A lone phenylalanine, the only aromatic residue of the site, lay among aliphatic side chains and acidic loops on the target, a Tat pathway signal sequence domain protein from Hyphomicrobiales. Variants of an 82-residue helical minibinder were ranked against this surface, each in comparison with the current lead. All structures and effects on binding came from computation, and none was measured.

Target sequence: MKLFASAAVALFALSQPLMAQEAASTDAETTSDAPAPAGLSISLNSLETTENGCKLTFVVDNELAETIESLQTEVALFNAEGVVDRLTMLDFLTLPAGKKRVRQFELPGQTCDALGGLLLNDIKVCEAGGADCMANLTTDSKAGIPFDG

Starting binder: SEEEEQELLDYLFKLIRIYYKVARKYKDPERAEKYLELMIKTVEEFEALGGPDKPIRGMTKEEQEKFLKEVKEYIERELRKR

Structure prediction before any mutation:
């Protein structure tokens, strides 16, 4: 076990009780290079191949001033060769203002390694009290394939 | 069937829009080349199925023709770079 305690310990006097917090905070701060405005952020957090297909896990952060009562998006799925395999509708349901939600979807009939990327192609429904859901929208991915918007 | 042909026509037009968007986004030459080829093929398939004379649902014929003209001009510019 090669612990680099010498570098991290020198920065914090009390045995670095923040080491677990450092890992969490580091992941939260630098993932997006989109404009840093109050808006809707959709992150592809993970992929899991299941018995029935590929399960997608998203973390959706609604930093608009309004609750989104309904968010329905058209997402293009790219295969491993970069060809569009299909377009699908993802229903993210209600997204309270200022809150994060986890939403999961299963893509039937394919394993996750056949999936080469996602594109948020269109927002078909966004009921946000007149707020513009596309304004300052960002996407990212922690799942090893791109999710572009 | 006629409904299935219309669904395919609508789908092909959406693919043209997607490939056009992504072809302009990626700077990697291999990905950009692949999406240019896919875009060309998809335009050919759309026109072979009768588009835009058979318009897609939800869009006017004029809007479709204007977009296709834009796409074809892009394709011509990219092919001239070779």
């Amino acid at each position: 076990m090669k612990l680099f305690a010498s570098a991290a310990v020198a920065l914090f006097a009390l045995s670095q009780p923040l080491m677990a917090q450092e890992a969490a905070s580091t992941d939260a701060e630098t993932t997006s290079d989109a404009p840093a405005p109050a808006g809707l952020s959709i992150s592809l957090n993970s992929l899991e191949t299941t018995e029935n297909g590929c399960k997608l896990t998203f973390v959706v952060d609604n930093e608009l001033a309004e609750t989104i009562e309904s968010l329905q998006t058209e997402v293009a799925l790219f295969n491993a060769e970069g060809v569009v395999d299909r377009l699908t509708m993802l229903d993210f349901l209600t997204l309270p203002a200022g809150k994060k939600r986890v939403r999961q979807f299963e893509l039937p009939g394919q394993t996750c390694d056949a999936l080469g990327g996602l594109l948020l192609n269109d927002i078909k429904v966004c009921e946000a009290g007149g707020a513009d859901c596309m304004a300052n929208l960002t996407t990212d991915s922690k799942a090893g394939i791109p999710f572009d918007g | 069937s006629e409904e299935e042909e219309q669904e395919l026509l609508d789908y092909l037009f959406k693919l043209i829009r997607i490939y056009y968007k992504v072809a302009r986004k990626y700077k990697d030459p291999e990905r950009a080349e692949k999406y240019l080829e896919l875009m060309i093929k998809t335009v050919e398939e759309f026109e072979a199925l009768g588009g835009p004379d058979k318009p897609i649902r939800g869009m006017t014929k004029e809007e479709q023709e204007k977009f296709l003209k834009e796409v074809k001009e892009y394709i011509e510019r990219e092919l001239r770079k070779r």

In the starting model, binder helix 1 lay across target Phe78, Val84, Leu87 and Leu119, with salt bridges to Glu74 and Asp148. Helix 2 met the target loop from Glu81 to Val83.

## Candidate 1

Y19R left predicted affinity about the same. Arginine kept the helix 1 tyrosine's hydrogen bond to the backbone of target Val84 but lost its packing there. The pose shifted, bringing binder Ile18 against target Val84 and binder Val22 against target Phe78, which may have compensated. The starting design remained the lead.

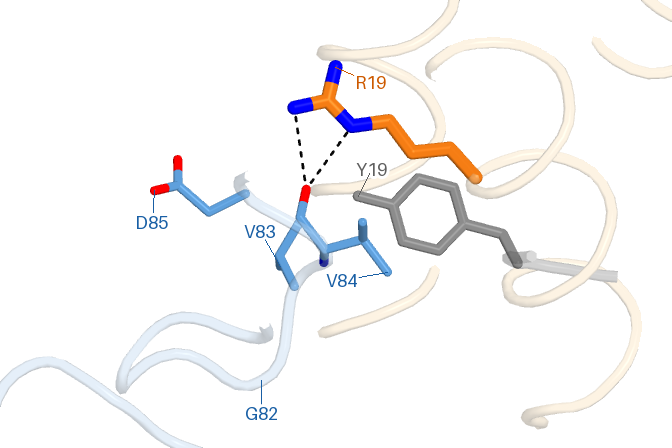
Y19R beside target Gly82, Val83, Val84 and Asp85, with the old side chain in gray, the new one in orange and target residues in blue. The close-ups each come from a single predicted structure, whose polar contacts are dashed; the discussion ignores those that don't recur across predictions.

## Candidate 2

Y19R+K21R+Y35F was predicted to weaken binding and was not kept. No reliable pose emerged. Phenylalanine lacks the hydroxyl with which binder Tyr35 had bonded to the backbone of target Gly82, a possible cost that could not be separated from the effects of the two arginines.

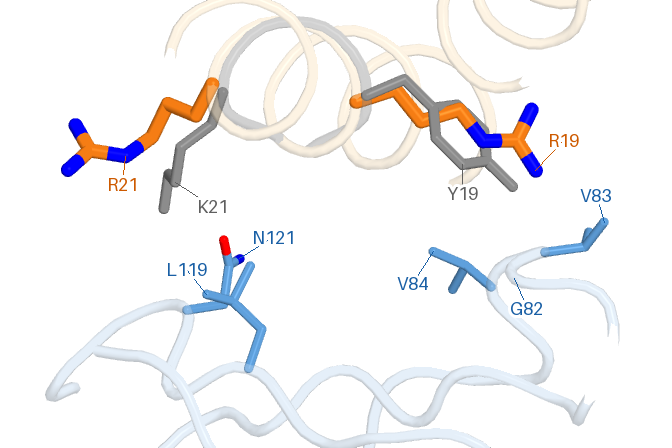
Y19R+K21R laid onto the earlier pose, near target Val84, Leu119 and Asn121.

## Candidate 3

Predicted affinity held steady with Y26T+A48R+L79E, and the lead stood. In the binder loop, Thr26 only grazed target Asp148, to which tyrosine had hydrogen-bonded, while binder positions 48 and 79 made no lasting contact before or after. The shifted pose lost the salt bridge to target Glu74, perhaps offset by new packing from binder Ile18 and Val22.

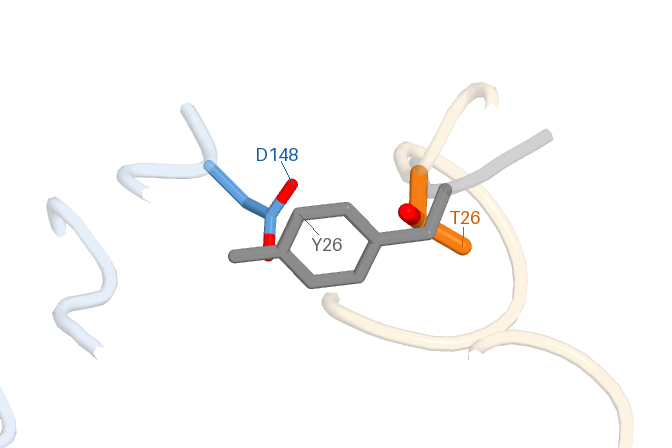
Y26T beside target Asp148, with the old binder laid onto the new pose.

## Candidate 4

With Y11I+Y26R+Y35S, predicted affinity decreased. The candidate could not be placed with confidence and was set aside. It removed tyrosines that had engaged target Leu87, Asp148 and Phe78, respectively. Serine in particular seemed too small to cover Phe78, although no mutation was tested alone.

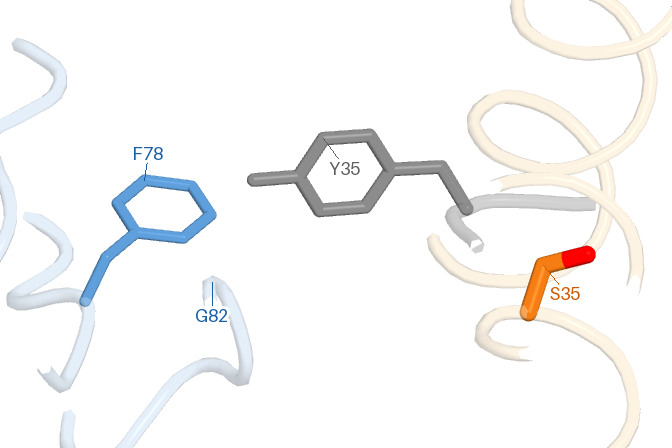
Y35S laid onto the earlier pose, near target Phe78 and Gly82.

## Candidate 5

K21M made no appreciable difference to predicted affinity and was not adopted. Methionine preserved the helix 1 lysine's packing against target Leu119 but gave up its hydrogen bond to Asn121, suggesting that this bond contributed little here.

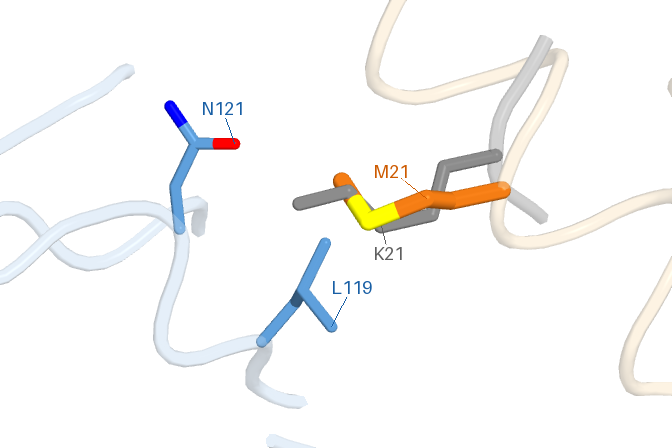
K21M beside target Leu119 and Asn121.

## Candidate 6

K14N+K34W+L38G was predicted to strengthen binding and became the current lead. On helix 2, Lys34 had hydrogen-bonded to the backbone of target Glu81, whereas tryptophan lay against target Phe78, Gly82, Gly116 and Pro146. Binder Gly38 gave up leucine's packing on target Val83, and binder Asn14 lost the salt bridge to target Glu74.

The pose also moved, drawing binder Tyr19 onto target Phe78 and breaking the polar links from binder Lys25 and Tyr26 to target Asp148. Burial of the large indole ring plausibly outweighed the losses, but its effect was not isolated.

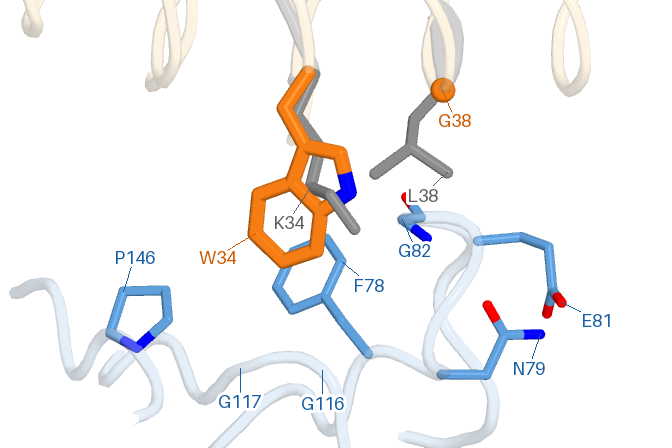
K34W+L38G near target Phe78, Glu81, Gly82, Gly116 and Pro146, with the old binder laid onto the new pose.

## Candidate 7

N14K increased predicted affinity. Asparagine had only brushed target Leu87, while the restored lysine packed against it and regained the salt bridge to target Glu74. A long, positively charged side chain apparently suited this spot, implying that the preceding candidate had improved despite K14N. The new lead carried K34W+L38G relative to the start.

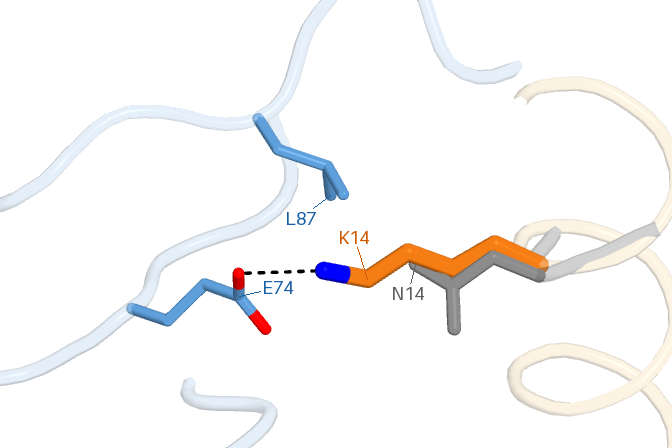
N14K beside target Glu74 and Leu87.

## Candidate 8

Predicted affinity decreased sharply with Y19V+R31K+K41Y, which gave no dependable pose and was dropped. In the lead, binder Tyr19 lay against target Phe78 and Val84 and bonded to the neighboring backbone, a reach that valine probably could not match. Binder Arg31 had paired with target Asp148 and binder Lys41 had sat at the rim, so those changes may also have mattered.

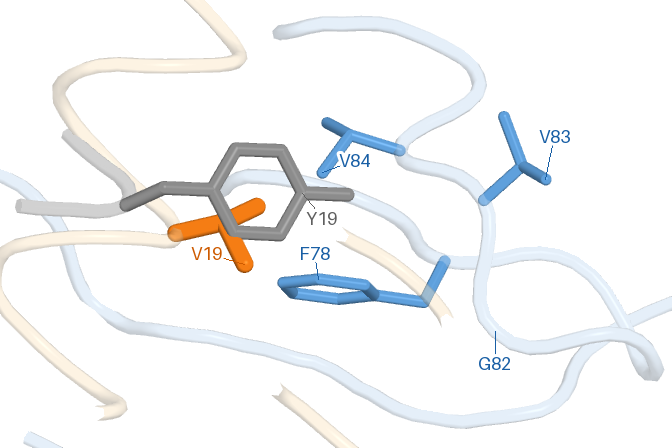
Y19V beside target Phe78, Gly82, Val83 and Val84.

## Candidate 9

K25Y+W34F+Y35N was predicted to weaken binding greatly, and the lead was retained. Binder Trp34 and Tyr35 had both covered target Phe78, while binder Lys25 had bonded to the backbone of target Gly149. Shrinking both aromatic residues may have uncovered Phe78, though the new pose was too uncertain to show it.

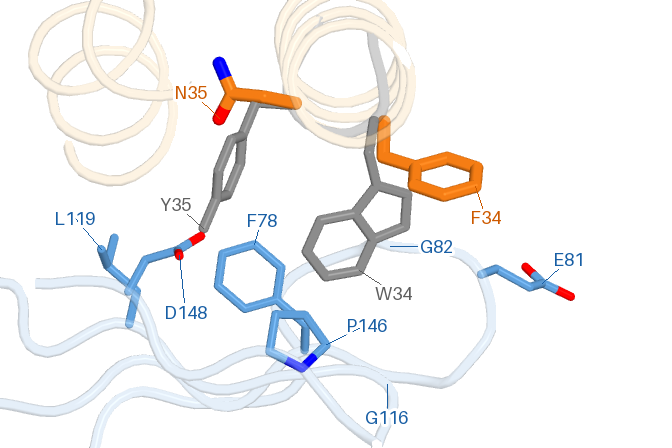
W34F+Y35N laid onto the earlier pose, near target Phe78, Gly82, Gly116 and Asp148.

## Candidate 10

K41E caused a large decrease in predicted affinity and was rejected. Lys41, on helix 2, had made only glancing contact with target Glu81 and Val83, and the variant had no trustworthy pose, so contacts did not explain the size of the effect. Repulsion between the new glutamate and target Glu81 was one possibility.

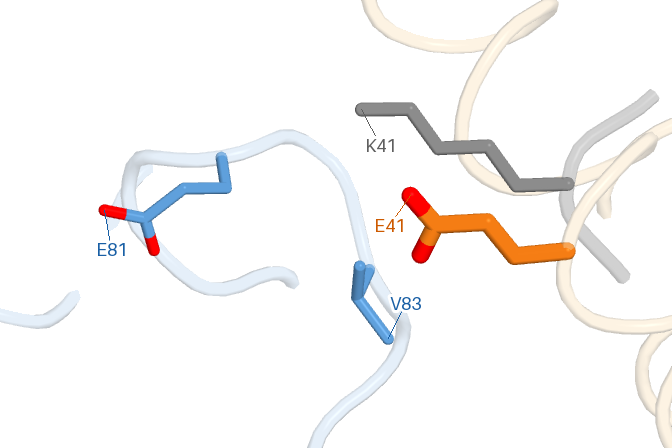
K41E beside target Glu81 and Val83.

## Candidate 11

For Y19S+R31V+Y35V, predicted binding was far weaker than for the lead, which stayed in place. The complex could not be modelled reliably. Small side chains replaced both binder tyrosines on target Phe78 and the arginine paired with target Asp148, probably removing packing and charge complementarity together.

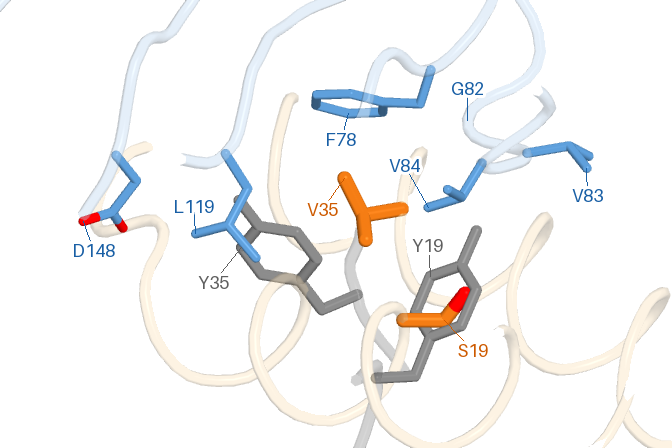
Y19S+Y35V near target Phe78, Gly82, Val84 and Asp148.

## Candidate 12

K14H+K21L+V22S markedly decreased predicted affinity and was discarded. In the lead, these helix 1 positions had engaged target Glu74, Asn121 and Leu119, respectively. No firm pose was obtained, but a shorter, mostly neutral histidine would be unlikely to keep the salt bridge, leucine offers no side-chain hydrogen bond, and serine has little nonpolar surface.

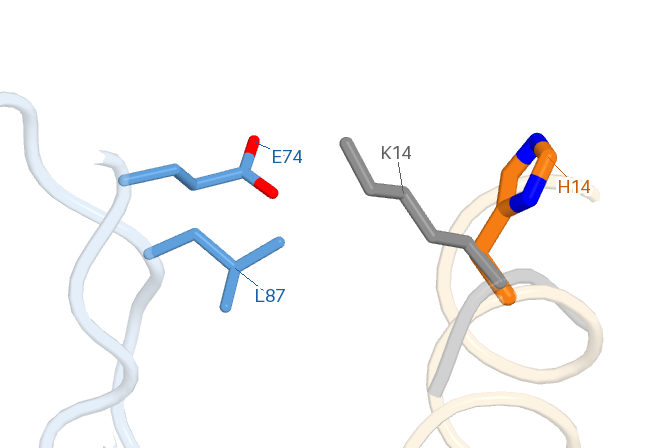
K14H laid onto the earlier pose, near target Glu74 and Leu87.

## Candidate 13

L15Y+Y19D+Y35F was predicted to weaken binding severely and was not carried forward. Its placement was unresolved. Aspartate would bring a charge to the hydrophobic patch at target Phe78 and Val84, and tyrosine might crowd the space that binder Leu15 had filled. Binder Phe35 also could not keep tyrosine's hydrogen bond to target Asp148.

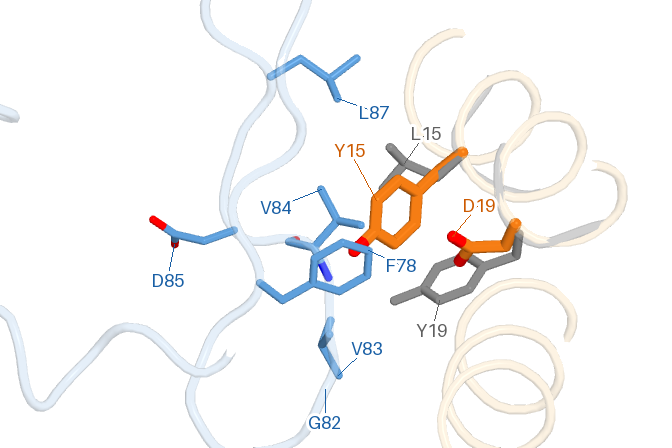
L15Y+Y19D laid onto the earlier pose, near target Phe78, Val84, Asp85 and Leu87.

## Candidate 14

With Y26T+W34L+G38N, predicted affinity increased greatly, and all three mutations entered the lead. Where glycine had scarcely reached the target, binder Asn38 hydrogen-bonded to the backbone of target Glu81 and Gly82 and rested against Val83. Binder Leu34 lay on target Glu81 and Gly82, giving up tryptophan's contacts with Phe78 and Gly116. Binder Thr26 bonded to target Asp148, replacing tyrosine's packing there and its bond to Gly149.

In the shifted pose, binder Ile18 gained contact with target Phe78, while binder Tyr11 and Leu15 stopped packing on target Leu87. An amide is well suited to exposed loop backbone and may have driven the gain, but the mutations were only assessed together.

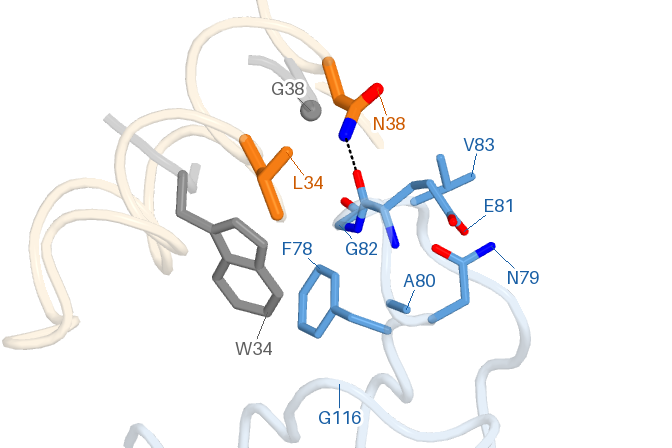
W34L+G38N near target Phe78, Glu81, Gly82, Val83 and Gly116.

## Candidate 15

Y19R+D28I+R31H brought a steep decrease in predicted affinity, with no convincing pose, and was not kept. In the lead, binder Arg31 bonded to the backbone of target Asn79, Ala80 and Gly116, a span probably beyond histidine. Binder Asp28 had been peripheral. Y19R had been neutral in the starting design but could have cost more here, where tyrosine also covered target Phe78 and Val83.

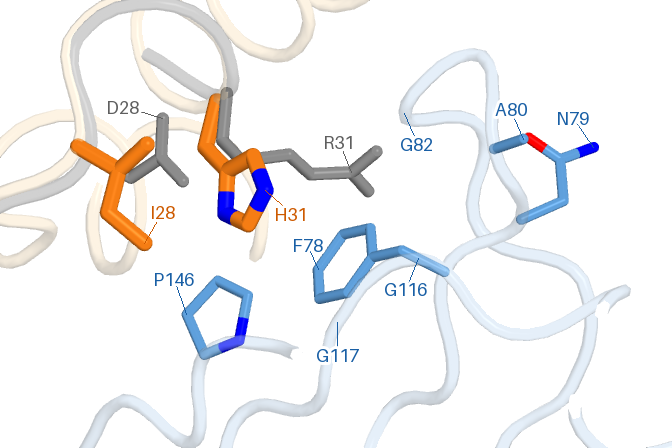
D28I+R31H laid onto the earlier pose, near target Asn79, Ala80, Gly116 and Pro146.

## Candidate 16

K14R+I18F+T26S was predicted to weaken binding substantially, leaving the lead unchanged. Binder Ile18 had fitted among target Phe78, Leu87 and Asn121, where phenylalanine may have been too bulky. Without a secure pose, it was unclear whether the two conservative mutations preserved the links to target Glu74 and Asp148.

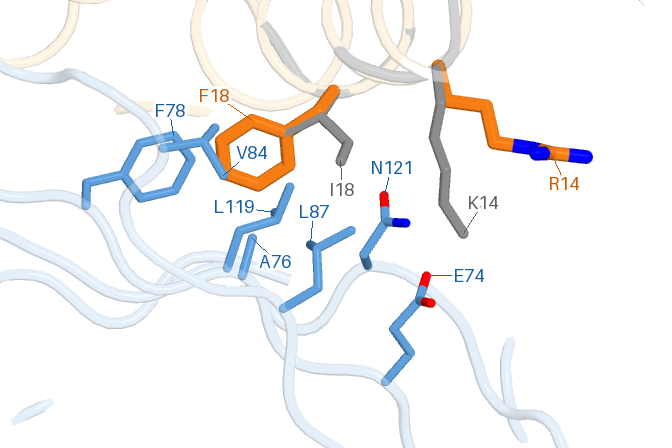
K14R+I18F laid onto the earlier pose, near target Glu74, Phe78, Leu87 and Asn121.

## Candidate 17

Predicted affinity fell far below that of the lead with Y11W+T26H+L34N, which was set aside. Binder Trp11 and His26 gained packing on target Leu87 and Pro146, respectively, but binder Asn34 lost leucine's contact with target Gly82. Binder Arg31, though unmutated, exchanged its bonds to target Asn79 and Ala80 for contact with Pro146. A looser hold on the Asn79 loop may have outweighed the added packing.

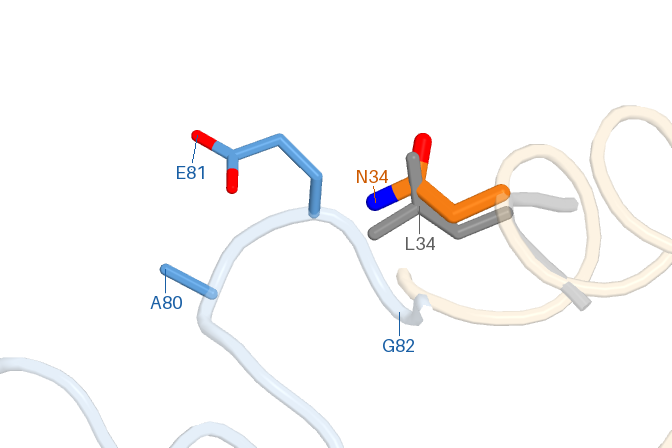
L34N beside target Ala80, Glu81 and Gly82.

## Candidate 18

V22Y+T26N+Y35R strongly decreased predicted affinity and was not adopted. Binder Tyr22 still lay against target Phe78 and Leu119, and binder Asn26 still bonded to target Asp148. Binder Arg35, however, made no stable contact where tyrosine had covered target Phe78 and Gly82. That loss was a plausible cause, along with binder Arg31 releasing target Asn79 and binder Leu34 leaving target Gly82.

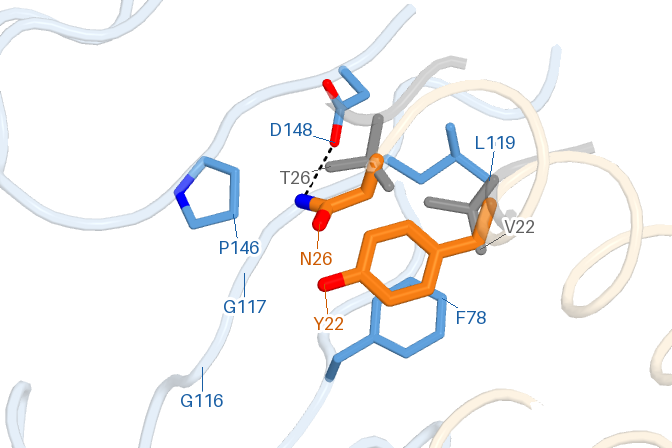
V22Y+T26N near target Phe78, Leu119, Pro146 and Asp148.

## Overall ranking and interface preferences

Candidate 14 ranked highest, with predicted affinity far above that of the starting design, from which it differed by Y26T+K34L+L38N.

Final binder: SEEEEQELLDYLFKLIRIYYKVARKTKDPERAELYLENMIKTVEEFEALGGPDKPIRGMTKEEQEKFLKEVKEYIERELRKR

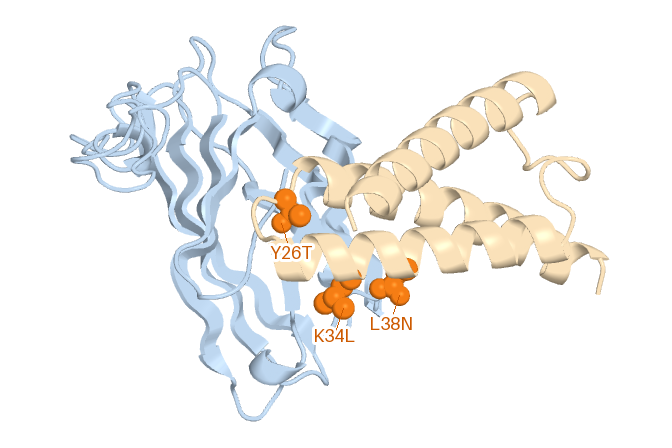
The final complex, with the target in pale blue, the binder in pale orange and side chains that differ from the start as orange spheres.

The predictions favored a hydrophobic center, with binder Leu15, Ile18, Tyr19, Val22 and Tyr35 covering the patch formed by target Phe78, Val84, Leu87 and Leu119. At its edges, they favored a lysine at binder position 14 opposite target Glu74, the only gain traced to a single mutation, and accommodated a hydrogen-bond donor such as binder Thr26 beside target Asp148. Along the target loop from Asn79 to Val83, the preferred arrangement combined backbone hydrogen bonds from binder Arg31 and Asn38 with nonpolar packing from binder Leu34.

The clearest feature to avoid was glutamate at binder position 41, near target Glu81. Every candidate that replaced binder Tyr35 also had lower predicted affinity, although each carried other mutations. On similarly combined evidence, the predictions disfavored small or acidic residues at binder position 19, a bulky ring at 18, a small polar residue at 34 and shorter substitutes for Arg31.